# Substitutions in a nanobody against a Verrucomicrobiota helix-turn-helix protein

The target is a helix-turn-helix domain-containing protein from Verrucomicrobiota.

Target sequence: MKATTLKPAALPTTYTELVALQVPRPIHDRAAYDNAVEIVHSLAGFKLNRDQDDYLQLMAKLVEDYESETLPEPAPVAGIETLKFLLADNGLTADDLGQILGVNRSIAYRILKGARNLTATHIKKLSARFAVSADLLLA

Starting nanobody, numbered sequentially along the chain: QVQLVESGGGLVQSGDSLRLSCTASGRISGALLMGWYRQAPGKRRELVADITSRGITNYADSVKGRFTISRDNTKDTVYLQMNSLKPEDTAVYYCNAFYTRRNSRYWGKGTQVTVSS

The predicted pose of the binder on its target:
């Protein structure tokens, strides 16, 4: 394992020093991918000089190429987790959910536990109440 | 051209949980990296967690085991589940998206998380 984990304060400031730390190469295996991703993580969220920015751009393209060719898309987040978030963000309880949907408290709790599915009618009511796209609540 | 909107911040007690959400006005499937950063008063902005387009996660040591990042490309949304919150987690939390085309980086406006002891 190469020493590719960088802290922001220790980032090289010249292109030559960055290359010496990790030579850019097309990525052929997971170990090379993991190393390249660590460098992208170390640079992407920070203010960069021109050399660091050029290096990031190259490494990011190599990572992107590997990901697009080799790794599957991540699974969607379940709609019920989005609903729980919307309730919490708005300070609403299961009782409030029941009032929004026109169901009693017992049914609202079963929906939140995933023991009962949201119907299309429920999703329309939630989308209208929270002013969000119905897509956030699907699946 | 991409706007990021964070939500879910607030004032909570030590030990509580919060879930942050960041919704993009554009497709996040084109973003190589989505992430959460935080900045406490008097401190530099630091990485909290990030996640690649294919779900590979990275976490700061201080949040490992307590925070979970997830990404839903079909909803153009990234989430940060924050459990067992501590006063040290008090900060403004910023969403970030990195697109490889033209080395484009976008930031949200931030959402305040305050954890009282």
């Amino acid at each position: 394992m190469k020493a590719t984990t960088l802290k922001p304060a220790a980032l090289p400031t010249t292109y030559t020093e960055l290359v010496a730390l990790q030579v850019p190469r097309p990525i052929h295996d997971r170990a090379a991918y993991d190393n390249a991703v660590e460098i992208v993580h170390s640079l992407a969220g920070f203010k960069l000089n021109r050399d660091q920015d050029d290096y990031l751009q190259l490494m990011a393209k190599l990572v992107e190429d590997y990901e697009s060719e080799t790794l599957p898309e991540p699974a969607p987040v379940a709609g019920i987790e989005t609903l729980k978030f919307l309730l919490a963000d708005n300070g609403l309880t299961a009782d409030d959910l029941g009032q929004i949907l026109g169901v009693n408290r017992s049914i609202a709790y079963r929906i939140l536990k995933g023991a009962r599915n949201l119907t299309a009618t429920h999703i329309k009511k939630l989308s209208a109440r929270f002013a969000v796209s119905a897509d956030l609540l699907l699946a | 051209q991409v706007q990021l909107v964070e939500s879910g911040g607030g004032l909570v007690q030590s030990g509580d949980s919060l879930r942050l959400s960041c919704t993009a006005s554009g497709r996040i499937s084109g973003a190589l990296l989505m992430g959460w950063y935080r900045q406490a008063p008097g401190k530099r902005r630091e990485l909290v967690a990030d996640i690649t387009s294919r779900g590979i996660t990275n976490y700061a040591d201080s949040v490992k085991g307590r925070f979970t990042i997830s990404r839903d490309n079909t909803k153009d949304t990234v989430y940060l589940q924050m459990n067992s919150l501590k006063p040290e987690d008090t900060a403004v939390y910023y969403c970030n998206a990195f697109y490889t085309r033209r080395n484009s980086r976008y930031w949200g406006k931030g959402t305040q998380v305050t954890v009282s002891s």

All structures and binding changes here come from computer prediction, not experiment.

## 1. S53H

The binder bearing S53H is predicted to engage the target about as tightly as the starting parent does. In CDR2, serine hydrogen-bonds to target E67, whereas histidine only grazes E67, E73 and P74. Neighboring binder R54 gains a backbone hydrogen bond to E67, which may compensate. S53 stays.

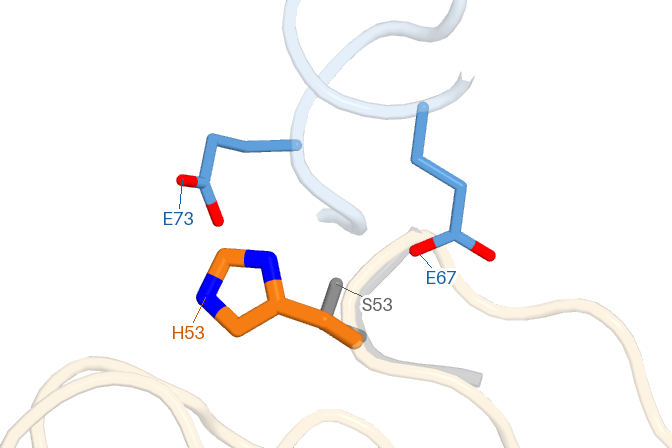
S53H near target E67 and E73, with the old side chain gray, the new one orange and target residues blue. These views use one predicted model apiece and draw its polar contacts as dashes; the discussion ignores those that don't recur across predictions.

## 2. R54Y and I56L

Against the parent, R54Y with I56L is predicted to make a far poorer binder. In CDR2, R54 hydrogen-bonds to the backbone of target E67 and L71 and forms a salt bridge with E73, while I56 rests on target Y33. The variant cannot be placed reliably. Losing arginine's charge and hydrogen bonds is a plausible cause, though I56L may contribute. Both are dropped.

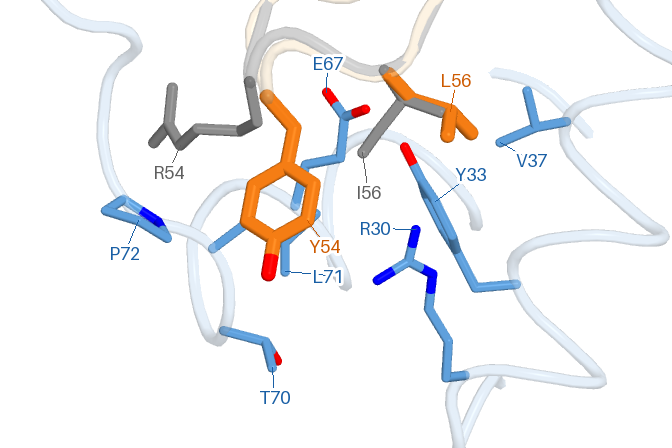
R54Y and I56L laid onto the parent's pose, near target Y33, E67 and L71.

## 3. L32I and L33F

Predicted binding by the L32I/L33F variant trails the parent's. These CDR1 leucines lie against the target's helices, L32 on A60, V63 and E64, and L33 on H41. Both replacements are hydrophobic, so shape may be the problem, but the variant's position is too uncertain to tell. The leucines remain.

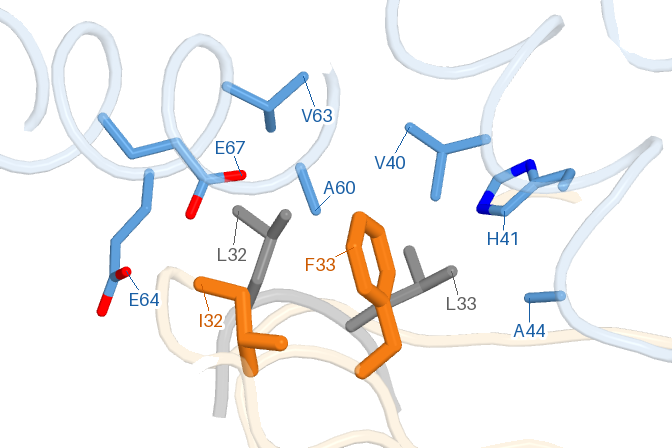
L32I and L33F with target H41, A60, V63 and E64.

## 4. G30Y and L33K

Given G30Y and L33K, the variant is expected to fall far short of the parent in binding. In CDR1, G30 just brushes target E64, and L33 meets target H41. No dependable complex emerges. Added bulk at 30 or a charge in place of leucine could each disrupt the fit, and neither is kept.

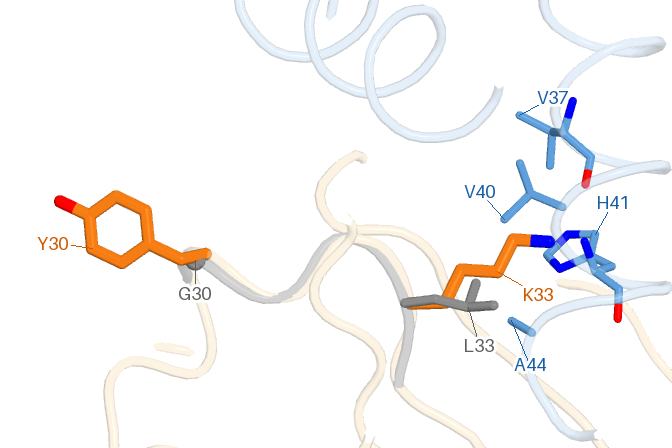
L33K and G30Y laid onto the parent's pose, with target V37, V40, H41 and A44.

## 5. N96H

The binder bearing N96H is predicted to grip the target more tightly than the parent does. This CDR3 asparagine has no consistent target contact, while histidine just reaches target A44 and G45. The ring may fill a little space beside those small residues, although such light contact explains the gain only partly. This design becomes the parent.

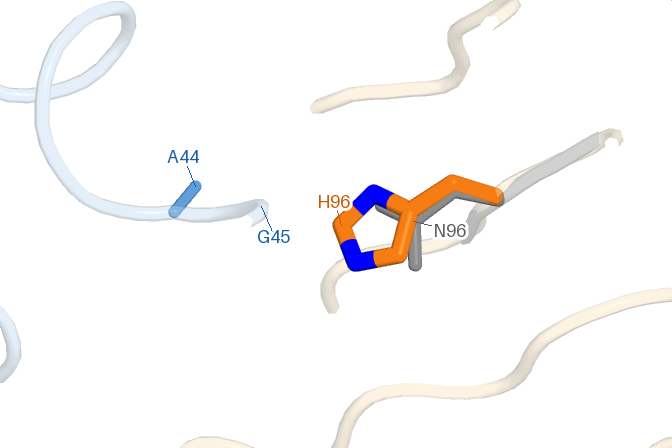
N96H beside target A44 and G45, with the old binder laid onto the new pose.

## 6. R54H and N103V

Compared with the parent, R54H plus N103V is predicted to leave a much weaker binder. Histidine lacks the reach and steady charge that R54 offers target E67, L71 and E73. In CDR3, valine's side chain cannot reproduce N103's hydrogen bonding to target D53. The modelled arrangement is unreliable, and either loss could be responsible. Both are discarded.

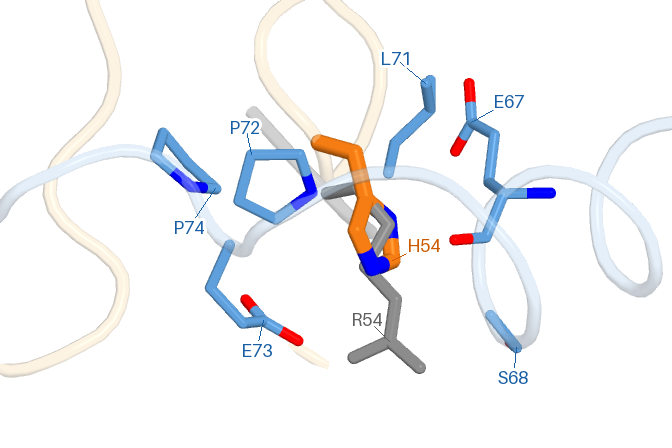
R54H with target E67, L71, P72 and E73.

## 7. R54K and T100L

Modelled binding by the R54K/T100L variant lags far behind the parent's. Lysine keeps the charge at 54 but lacks arginine's branched hydrogen-bonding group. Leucine removes the hydroxyl of CDR3's T100, which sits on target A60 and E64 and hydrogen-bonds to E64. With two changes and no trustworthy placement, this doesn't show whether lysine alone would do. The parent stands.

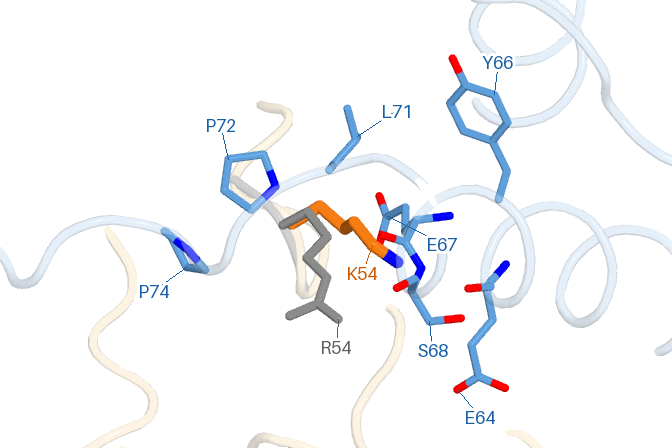
R54K laid onto the parent's pose, with target E67, L71 and P72.

## 8. I56R and F98Y

With I56R and F98Y, the variant is expected to surpass the parent in binding. I56 touches target Y33 and L71. Arginine instead lies along Y33, D34 and V37 and forms a salt bridge with D34, despite the like charge of target R30 nearby. In CDR3, tyrosine keeps phenylalanine's contacts with target A44, L56 and A60.

Elsewhere, binder L33 loses contact with target H41, and binder N103 loses its bond to the backbone of target D53. The salt bridge may help, but neither substitution is tested alone. Both carry forward.

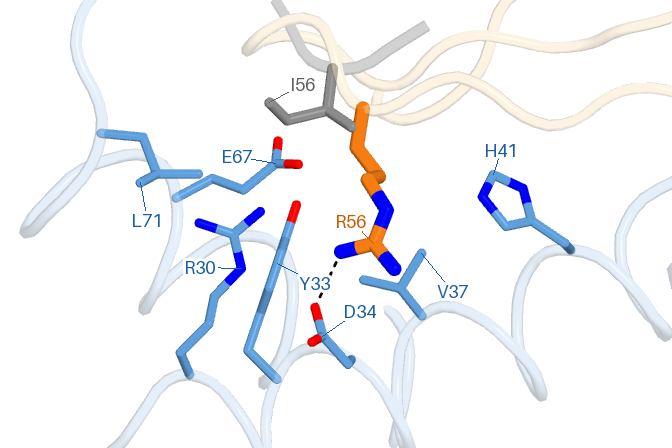
I56R among target R30, Y33, D34 and V37.

## 9. D50P and R56V

The binder bearing D50P and R56V is predicted to hold the target more tightly than the parent does. In CDR2, proline still rests against target H41 but gives up aspartate's hydrogen bond, and binder N58 now bonds to H41 instead. Valine keeps only the contact with target Y33, shedding both the D34 salt bridge and the likely repulsion from R30.

Binder L47 gains contact with target F46, and binder T52 shifts its packing from target E67 to V37, while binder R54 loses a backbone bond to E67. Better nonpolar packing may outweigh the losses, and the salt bridge appears dispensable. The pair joins the parent.

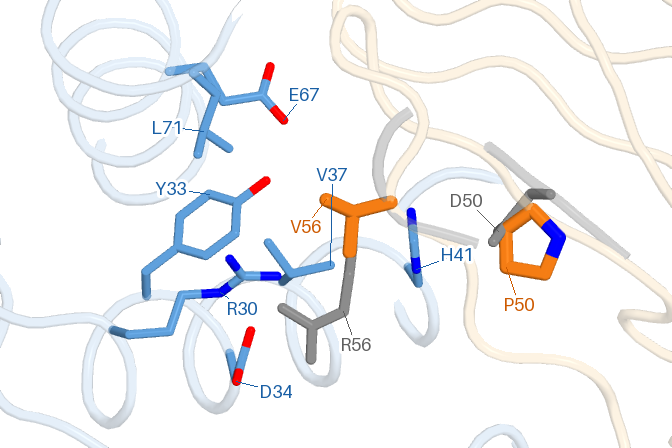
R56V and D50P with target R30, Y33, D34 and H41.

## 10. G55R and Y98K

Relative to the parent, G55R with Y98K is predicted to give a far poorer binder. CDR2's G55 only skims target P74, while Y98 covers target L56 and A60. The variant finds no convincing position. Lysine seems ill suited to that nonpolar patch, though arginine at 55 could also hurt. Both are dropped.

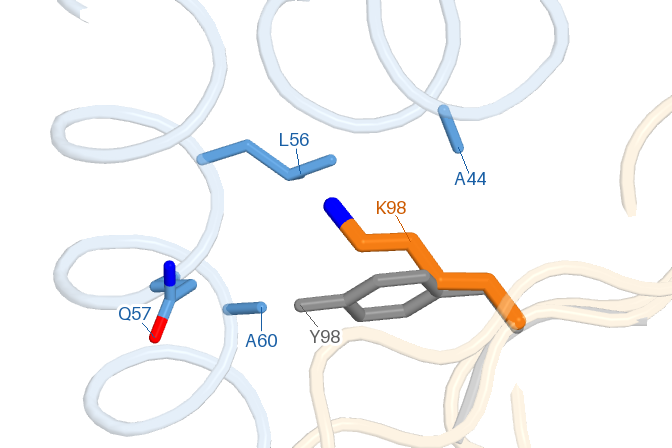
Y98K laid onto the parent's pose, with target A44, L56, Q57 and A60.

## 11. T52N and N58F

Computed binding by the T52N/N58F variant falls well below the parent's. In CDR2, T52 both touches target V37 and hydrogen-bonds to E67, and N58 bonds to target H41. Asparagine lacks threonine's methyl, and phenylalanine cannot supply N58's bond. Either might matter, but the complex is too uncertain to judge. Neither is retained.

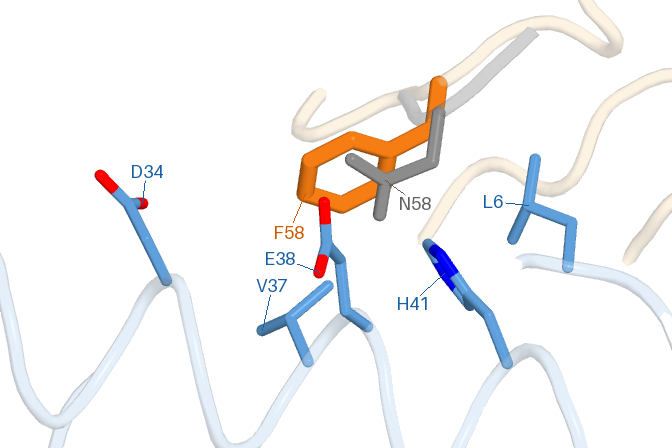
N58F laid onto the parent's pose, with target V37, E38 and H41.

## 12. P50R and Y98E

Given P50R and Y98E, binding is expected to be far weaker than the parent's. A long, charged side chain replaces the compact proline at target H41, and a carboxylate replaces the ring over target L56 and A60. No reliable fit results. Both charges tried at 98 fare badly, suggesting a preference for an uncharged ring, though each comes with another substitution. The parent is unchanged.

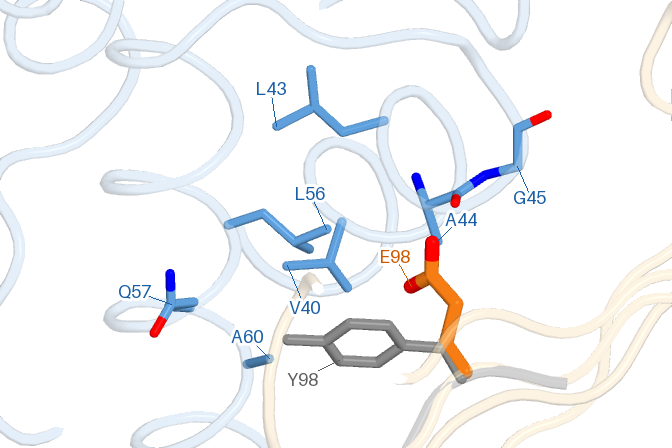
Y98E laid onto the parent's pose, with target A44, L56 and A60.

## 13. H96W

The binder bearing H96W is predicted to engage the target far less tightly than the parent does. Histidine by now sits against target A44 and G45, and tryptophan does too, while binder T100 loses contact with target K61. The larger ring may strain the fit, but the contacts don't explain so large a drop. H96 stays.

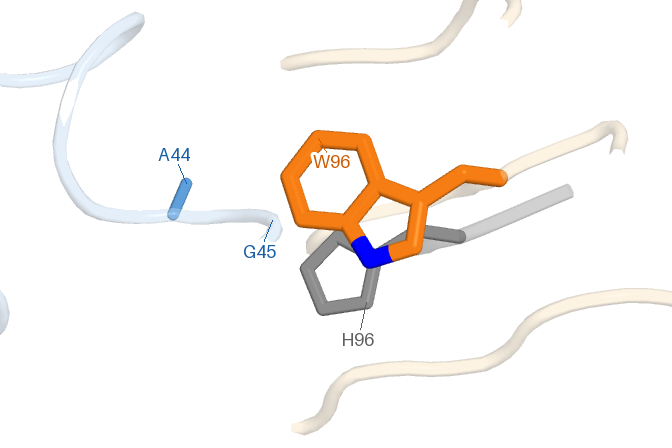
H96W against target A44 and G45.

## 14. N103H

Against the parent, N103H is predicted to leave binding essentially unchanged. Histidine preserves the hydrogen bond to target D53 and the contact with Q57, and adds packing against D53 and L56. Binder T52 also picks up target H41. The shared hydrogen bond may matter more than the extra surface. N103 is kept.

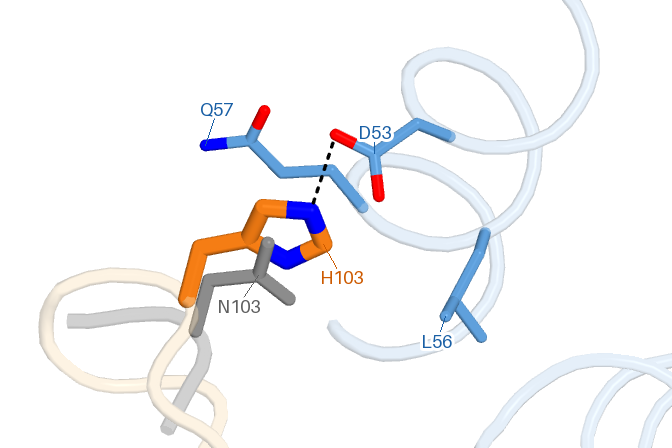
N103H with target D53, L56 and Q57.

## 15. T100Y and N103L

Predicted binding by the T100Y/N103L variant trails the parent's badly. T100 lies against target A60, K61 and E64 and bonds to E64, where tyrosine may be too bulky. Leucine's side chain cannot make N103's bond to target D53. The variant's placement is doubtful and the two effects are inseparable. Both are discarded.

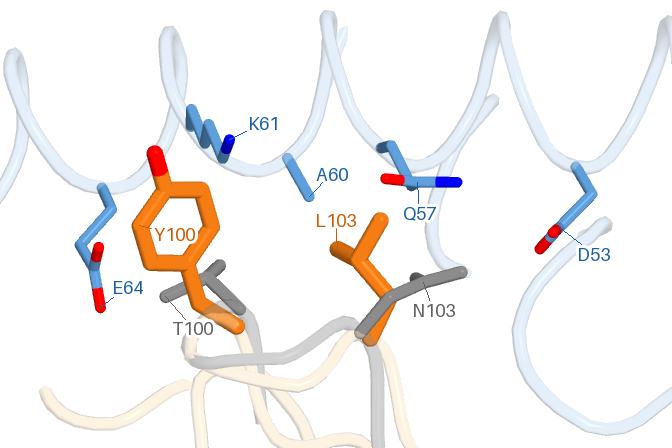
T100Y and N103L laid onto the parent's pose, with target D53, Q57, A60, K61 and E64.

## 16. H96N

Given H96N, the variant is expected to fall far short of the parent in binding. This reversion removes the ring lying on target A44 and G45, and the complex is no longer modelled with confidence. With tryptophan also faring poorly, histidine seems to offer a well-matched size, and it remains.

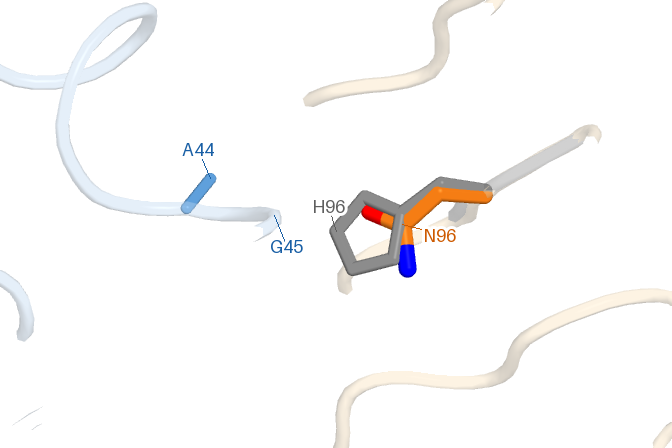
H96N laid onto the parent's pose, beside target A44 and G45.

## 17. L33M

The binder bearing L33M is predicted to hold the target much less tightly than the parent does. L33 now nestles against target V40 and H41, whereas the methionine variant has no dependable position. Since methionine is also hydrophobic, leucine's branched shape may be what counts, consistent with the earlier phenylalanine and lysine designs. L33 stays.

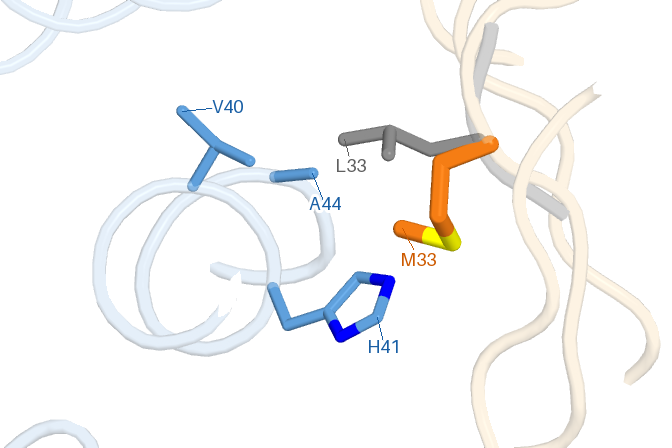
L33M laid onto the parent's pose, with target V40, H41 and A44.

## 18. G55W

Compared with the parent, G55W is predicted to make an about equally good binder. Glycine hardly reaches target P74, while tryptophan lies on P74, V77 and D135. However, the binder shifts, and its framework D72 loses contact with target P76 and a hydrogen bond to the V77 backbone. Gains and losses may cancel. G55 is retained.

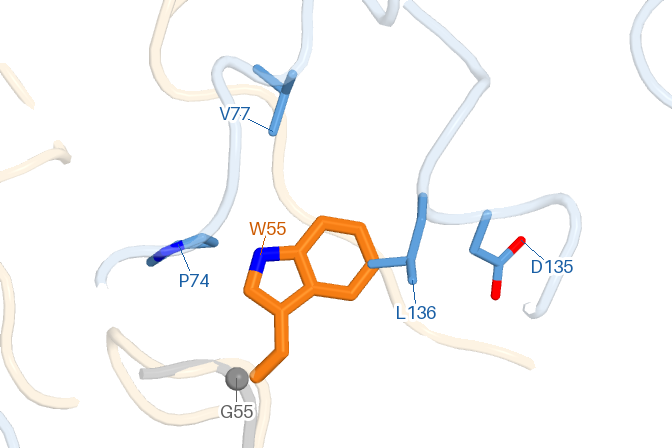
G55W with target P74, V77 and D135.

## The best design and what the target wants

Design 9 is the best overall, differing from the start by D50P, I56V, N96H and F98Y. It is predicted to bind far better than the start, with moderate confidence in the modelled interface.

Final sequence: QVQLVESGGGLVQSGDSLRLSCTASGRISGALLMGWYRQAPGKRRELVAPITSRGVTNYADSVKGRFTISRDNTKDTVYLQMNSLKPEDTAVYYCHAYYTRRNSRYWGKGTQVTVSS

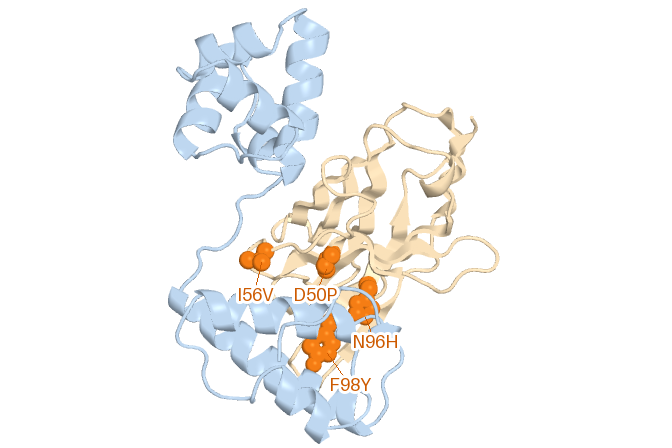
The whole final complex, with the target pale blue, the binder pale orange and side chains that differ from the start as orange spheres.

The predictions favor a closely fitted center. The clearest evidence, from single substitutions, supports binder L33 against target V40 and H41, and binder H96 against target A44 and G45. Paired substitutions suggest compact P50 and V56 at target H41 and Y33, and aromatic Y98 over target L56 and A60. Binder L32 adds packing at target A60 and V63, and framework Y37, L47 and W107 cover target G45 and F46.

Around that center, the models favor polar partners: binder T52 and R54 at target E67, N58 at target H41, T100 at target E64, and asparagine or histidine at 103 for target D53, which also pairs with binder R105. Every design replacing R54 fares much worse, though always alongside another substitution.

The predictions argue against reshaping L33, enlarging or shrinking H96, putting charge at 98, or removing those hydrogen-bonding groups. Binder positions 53 and 55 tolerate histidine and tryptophan respectively, but the added bulk brings no predicted gain.